# Editing a minibinder against a DUF1064 protein

The starting design is an 89-residue helical minibinder that lays its second and third helices across the strands and loops of a DUF1064 domain-containing protein from Pseudomonadota. Structures and binding outcomes here all come from computed predictions of the interface, with no experiment behind them.

Target: MSKMLRWTPEQLAAHQARQPKPAAPAAPSKADRAAAVLRRNQAKGRLPRGTMNKTEGRYAVYLDQQKLAGAVLWWNFEGIKLMLAPNTSITVDFAVMPGTGILEMRDVKGAKAMVTDDARAKMKVAAALYPFVFKFVYPAGKGSDGWIEEEI

Starting binder: MSEEERIEEIRRKAEEIRRELRELQREVEEGEGDLEELLMRIDALSRQAALLLQEAEDLPEELRRELVELAEELAEFAFRILMKIQAAQ

This is the structural model for those sequences.
Amino acid sequence: MSKMLRWTPEQLAAHQARQPKPAAPAAPSKADRAAAVLRRNQAKGRLPRGTMNKTEGRYAVYLDQQKLAGAVLWWNFEGIKLMLAPNTSITVDFAVMPGTGILEMRDVKGAKAMVTDDARAKMKVAAALYPFVFKFVYPAGKGSDGWIEEEI
Amino acid sequence: MSEEERIEEIRRKAEEIRRELRELQREVEEGEGDLEELLMRIDALSRQAALLLQEAEDLPEELRRELVELAEELAEFAFRILMKIQAAQ
Repeated sequence: MSKMLRWTPEQLAAHQARQPKPAAPAAPSKADRAAAVLRRNQAKGRLPRGTMNKTEGRYAVYLDQQKLAGAVLWWNFEGIKLMLAPNTSITVDFAVMPGTGILEMRDVKGAKAMVTDDARAKMKVAAALYPFVFKFVYPAGKGSDGWIEEEI
Repeated sequence: MSEEERIEEIRRKAEEIRRELRELQREVEEGEGDLEELLMRIDALSRQAALLLQEAEDLPEELRRELVELAEELAEFAFRILMKIQAAQ
């Protein structure tokens, strides 16, 4: 994918100089910002939505733990439909920003067996069309509370 | 390079990323450009912000907090672009 800049450096500089800077708001504490993010997500129904199945719910708890540990910077649950070709798409429910800064689209499955050949083929096409990392995620197995991430 | 010089350089680069983010936000608001091209541009900014976070690993927490907030903003904006692409389908 080529990067396309619509502006010359001079045009960009002139445009930026015309933009009024917003008034600097009072800086909230780190705790206040974290609480605001949680309230915003809860108010919009993003985290405890009725469409999240049991496996997805457990993964969301894991992501919150990873966010507290600093390994995940941001995450969201909302089905995102990505077109691959006419009348062909995938829907991926988790968007995760890890410390790499590369947005990941993670599709959570209840078991490895649920990752079908068709699902793999579609995810390979998605990975070629979009700039994100695409992963299947499933529980590590009986006797483990871990997760397997299968990167495409 | 001194610690102060490293902090100043990282803040300068972060401000450049913020300027480009503001331009992308304006382009989306005004309906300019191709949403998929804008997505590629925001992805590039996210990668730049992540590199700054790596460079700031041993620097003061205040700088690191600023960079995390920038990375979160970029992620939220990328997600908003994805929602717009989905809505246009």

Helix 2 runs from the target's P131 and F132 past I102 and T100 to L73. Helix 3 covers the target's W74, M97 and I80 and hydrogen-bonds to the backbone of its K81. Every edit is to the binder, and the starting design is the first running best.

## D43Y + R47E + A71M + A75N

Binder R47 rests on target I102 and A75 on W74 and M97, while D43 and A71 only graze P131 and L73. What do larger side chains and a reversed charge do here?

They are predicted to diminish binding sharply, leaving no reliable pose. Polar asparagine may suit the greasy W74 and M97 poorly, though any of the edits could be responsible.

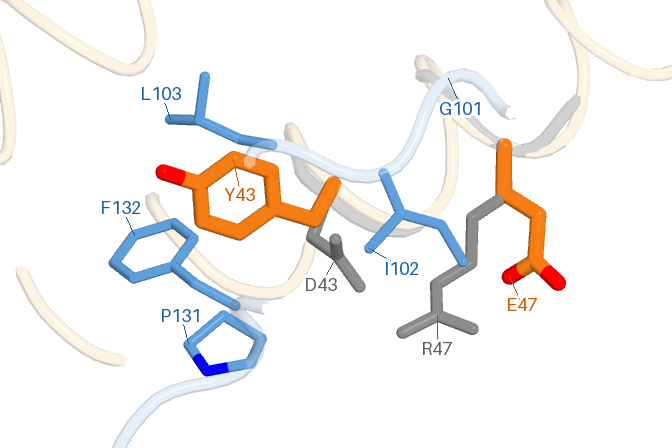
D43Y and R47E near target G101, I102 and P131, with old side chains gray, new ones orange and target residues blue. Throughout, dashed lines are the polar contacts of just the one model drawn; some don't hold up in repeat predictions, and the text doesn't count them.

## S46Q + E69D

Binder S46 brushes target M97 and G101, and E69 has no lasting partner. How much can such lightly engaged positions matter?

The pair is predicted to diminish binding greatly, and the binder finds no clear placement. Glutamine may need more room than serine's spot offers.

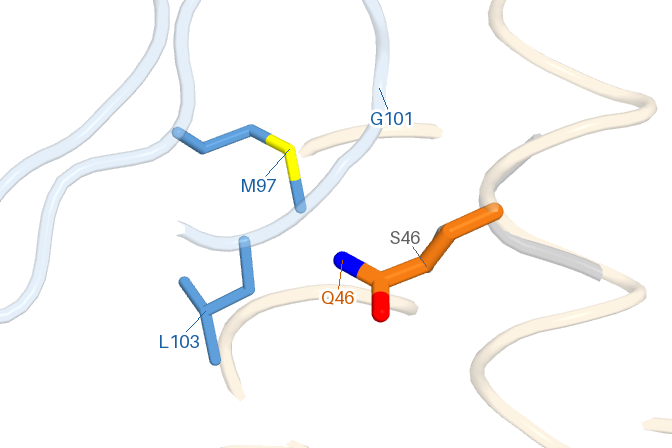
S46Q beside target M97, G101 and L103.

## E76F

Binder E76 lies against target W74. Does an aromatic ring make a better neighbor for tryptophan?

This edit alone is predicted to diminish binding severely, with no dependable pose. The position may need a polar or more flexible side chain.

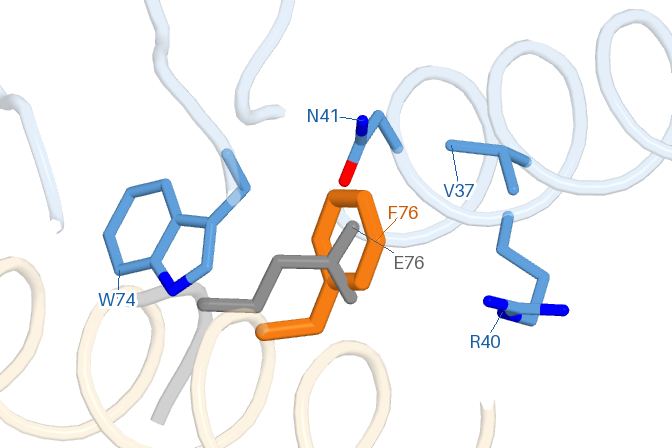
E76F with target V37, R40, N41 and W74.

## R41I + S46N + R65Q + F79Q

Binder F79 spans target W74, N76, E78, I80 and A95. S46 skims M97 and G101, and neither arginine holds a contact. Can an amide stand in for the ring?

A steep fall in binding is predicted, and the pose becomes uncertain. Glutamine probably covers I80 and A95 poorly, but the accompanying edits cloud the cause.

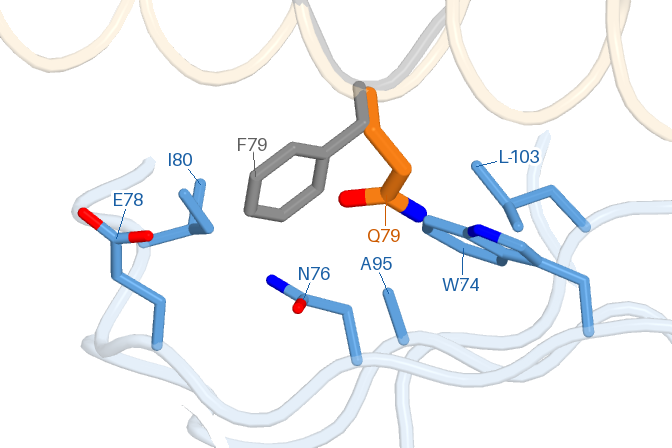
F79Q among target W74, N76, I80 and A95.

## M40K + R65E + E69D + L82M

Binder M40 sits on target P131 and L82 on target F132, while R65 and E69 make no steady contact. What follows from lysine at one site and a longer hydrophobic chain at the other?

The variant is predicted to diminish binding substantially. In a shifted pose, binder M82 reaches target I80 and M105 as well as F132, but K40 scarcely meets P131 and binder M83 leaves I80. The gains apparently do not repay the lost packing.

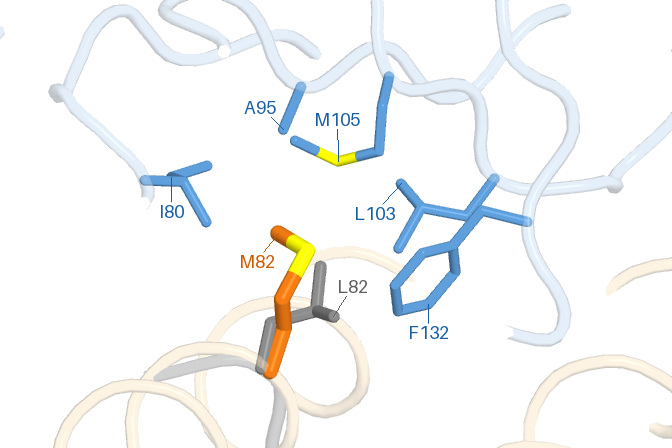
L82M near target I80, M105 and F132.

## L39P + R65F

Binder L39 nestles against target P131 and F132, and R65 has no regular partner. How does proline fare in leucine's place?

Together the edits are predicted to diminish binding drastically, and no convincing pose emerges. Proline lacks a backbone NH and may distort helix 2 while also giving up leucine's reach.

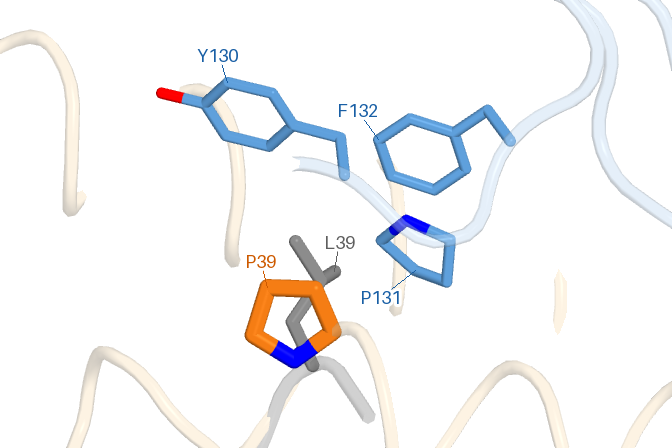
L39P beside target Y130, P131 and F132.

## A75E + A78I

Binder A75 meets target W74 and M97, and A78 just reaches L103. Is there room for more than a methyl group?

Predicted binding drops steeply, with the binder's position unresolved. Glutamate may bury a charge against nonpolar surface, or either edit may crowd the helix away.

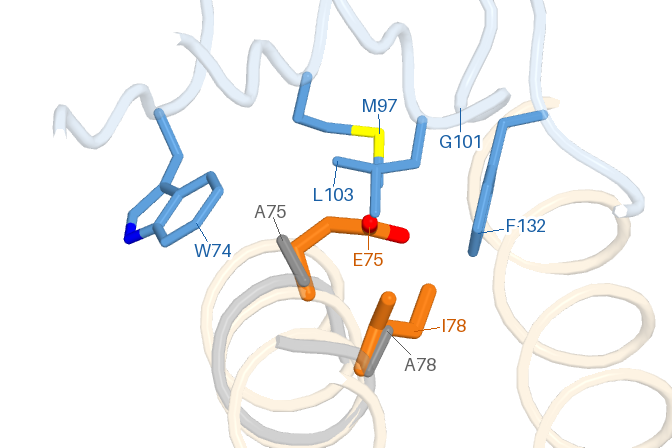
A75E and A78I facing target W74, M97 and L103.

## F79M + Q86M

Binder F79 covers the patch around target W74 and I80, and Q86 bonds to the target's K81 backbone. Can methionines do both jobs?

They are predicted to diminish binding markedly, without a trustworthy pose. Methionine cannot replace glutamine's side-chain hydrogen bonding and may be too floppy at 79, but these effects cannot be separated.

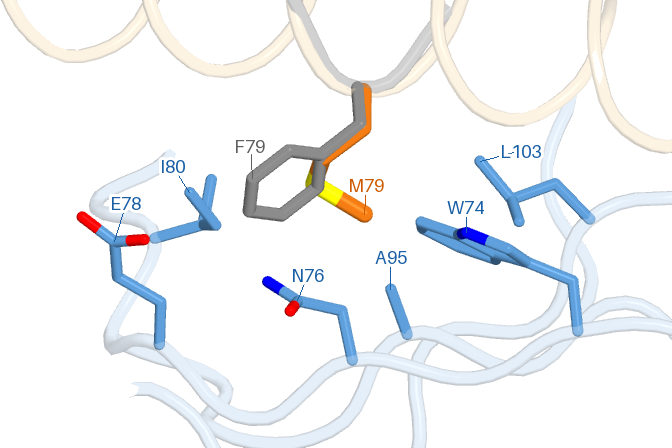
F79M over target W74, I80 and A95.

## R41M + A44M + R47L + Q89R

Binder R47 leans on target I102 and Q89 on target M83, while R41 and A44 lack stable contacts. What does a greasier helix 2 with a charged chain end bring?

It is predicted to diminish binding heavily, and no firm pose remains. Leucine could plausibly pair with I102, so the contacts offer no clear explanation.

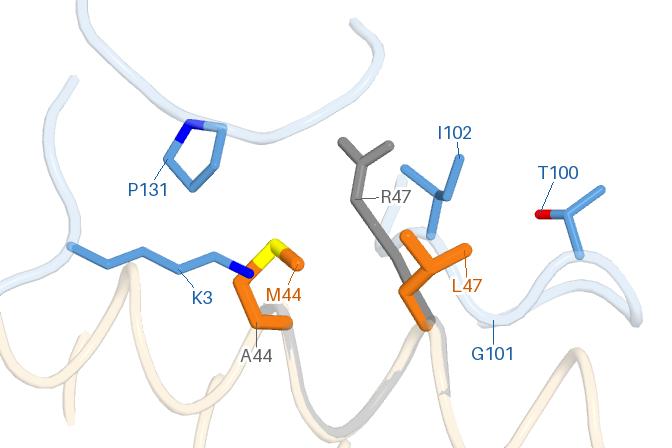
R47L and A44M near target K3, I102 and P131.

## E23K + L39I + A78R + F79N

Binder L39 touches target P131 and F132, A78 grazes L103, and F79 covers the W74 and I80 patch. E23 has no steady partner. How does a more polar helix 3 fare, with isoleucine at 39?

Binding is predicted to diminish greatly, and the complex is poorly defined. Arginine and asparagine probably mismatch this hydrophobic surface, although isoleucine may contribute.

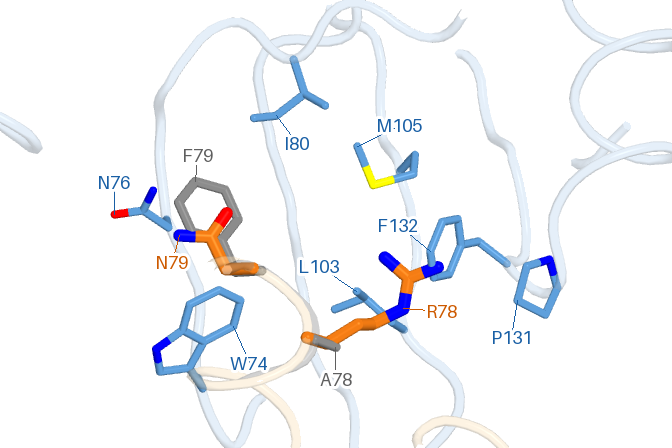
F79N and A78R near target W74, I80, L103 and F132.

## R26P + R47V + A50S + L53A

Binder R47, A50 and L53 lie on target I102, T100 and L73 respectively, while R26 makes no lasting contact. What comes of reshaping this row and putting proline in helix 1?

The set is predicted to diminish binding sharply, with no settled pose. Shorter side chains at 47 and 53 may forfeit packing, and proline may disturb the fold.

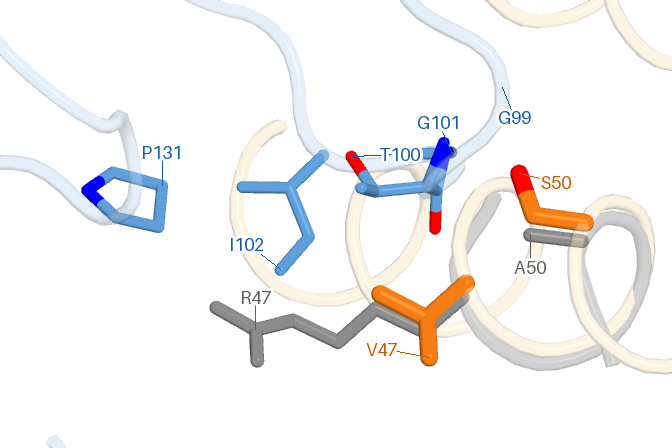
R47V and A50S along target T100, G101 and I102.

## L39V

Binder L39 presses on target P131 and F132. Does being one carbon smaller matter?

By itself, valine is predicted to diminish binding severely, and the pose is no longer reliable. With the isoleucine and proline variants, this suggests a need for leucine's particular shape and helix preference.

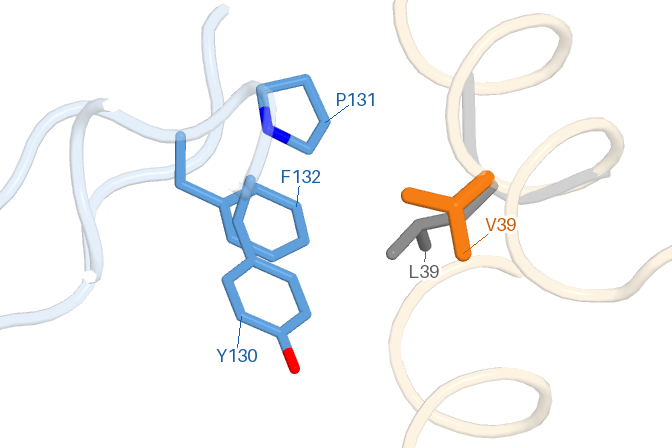
L39V next to target Y130, P131 and F132.

## M40L

Binder M40 rests on target P131. What does a branched side chain change?

Leucine is predicted to boost binding, and this variant becomes the running best. The pose shifts, and L40 still lies on P131. Its less flexible hydrophobic shape may fit the proline ring better than methionine or lysine.

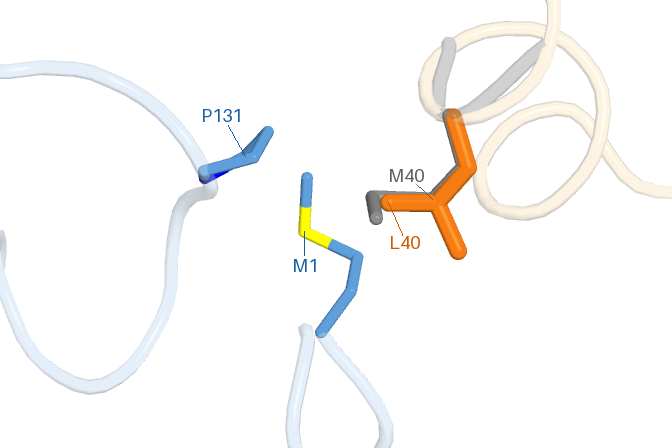
M40L with target M1 and P131.

## D34P + M83K

With M40L in place, binder D34 occupies a loop without a steady partner, and binder M83 touches target E78. What do proline and lysine offer?

They are predicted to boost binding greatly, and both join the running best. Binder K83 forms a salt bridge with E78 and packs against E78 and I80. Binder P34 meets target R6, and Q54 picks up target P22 and A23. Charge pairing is a likely contributor, but proline may also help by stiffening the loop.

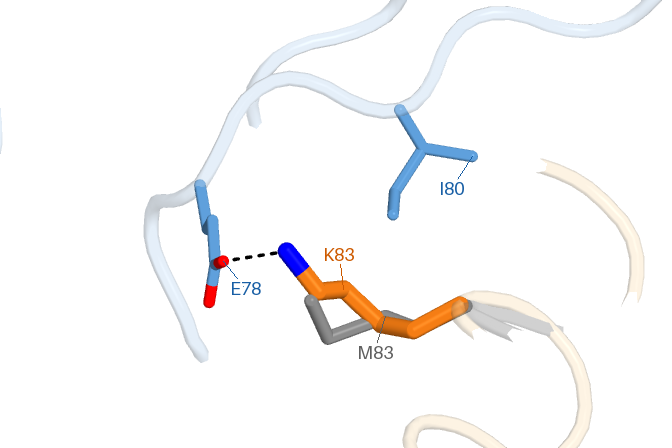
M83K beside target E78 and I80.

## A50M + A71N + E76K + Q89I

In the running best, binder A50 touches target P22 and T100, and Q89 touches target M83. A71 and E76 skim L73 and W74. How are extra bulk and a charge reversal received?

They are predicted to diminish binding substantially, leaving the placement uncertain. Methionine may crowd the T100 loop, or lysine may be a poor substitute for glutamate at 76.

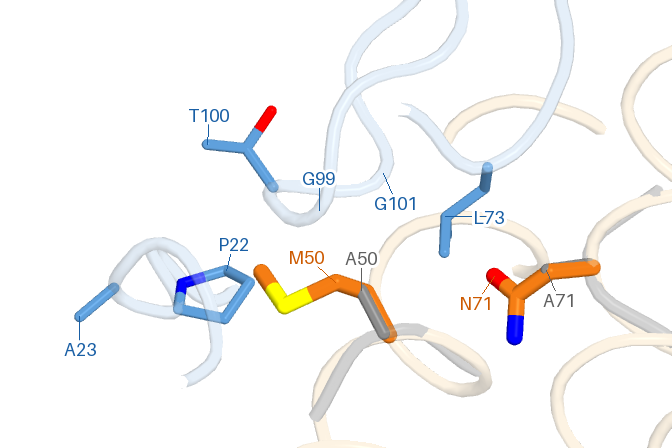
A50M and A71N near target P22, L73 and T100.

## D43T + A50G + F79L + Q89M

Binder D43 now hydrogen-bonds to target H15. A50 lies on P22 and T100, F79 on the W74 and I80 patch, and Q89 on target M83. What happens with smaller residues at 50 and 79, threonine at 43 and methionine at the end?

The combination is predicted to boost binding and becomes the running best. Binder L79 keeps the ring's partners except E78, and M89 stays on target M83. T43 grazes P131 and F132, and G50 grazes G99 through G101.

Binder S46 trades packing on target G101 for a hydrogen bond to its backbone, and R47 adds a backbone-to-backbone bond there. Binder L82 gains target Y130 but loses M105, and Q86 gives up its K81 bond. Glycine may let helix 2 settle against the loop, though no edit is tested alone.

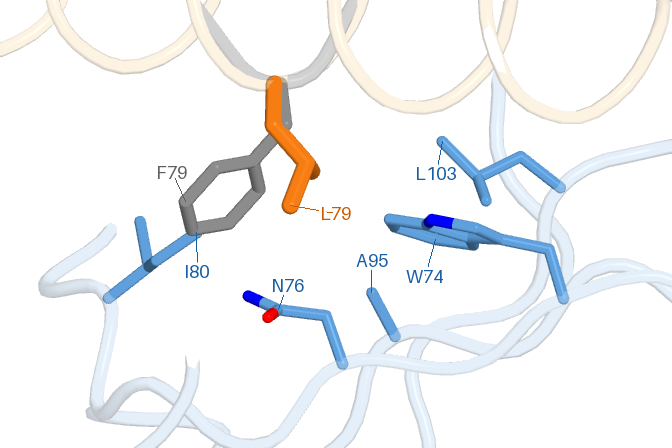
F79L against target W74, N76, I80 and A95.

## The resulting design

The best design overall carries D34P + M40L + D43T + A50G + F79L + M83K + Q89M. Its modelled interface is confident, and it is predicted to bind far better than the start.

Final binder: MSEEERIEEIRRKAEEIRRELRELQREVEEGEGPLEELLLRITALSRQAGLLLQEAEDLPEELRRELVELAEELAEFALRILKKIQAAM

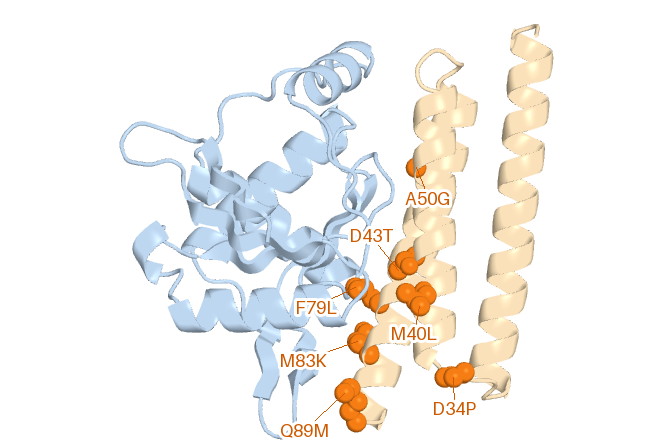
The final complex, with the target pale blue, the binder pale orange and the changed side chains as orange spheres.

## What this target wants

The predictions favor hydrophobic side chains of the right shape: leucines at binder 39 and 40 against target P131, with 39 also reaching F132. The best design adds leucines at 53 on target L73, at 79 on W74, I80 and A95, and at 82 on I80, Y130 and F132. It keeps binder 46, 50 and 75 small, with S46 and the R47 backbone bonding to target G101.

Polar partners complete the modelled interface. Binder K83 pairs with target E78, E72 pairs with K67, and E76 hydrogen-bonds to W74. Binder Q86 bonds to target Y130 and the backbone of target M83, whose side chain meets binder M89.

The clearest things to avoid are valine at binder 39 and phenylalanine at 76, each tested alone. Less certainly, because these edits come in groups, the predictions disfavor polar residues at 75 and 79, added bulk at 46, 50 and 78, and proline within helices.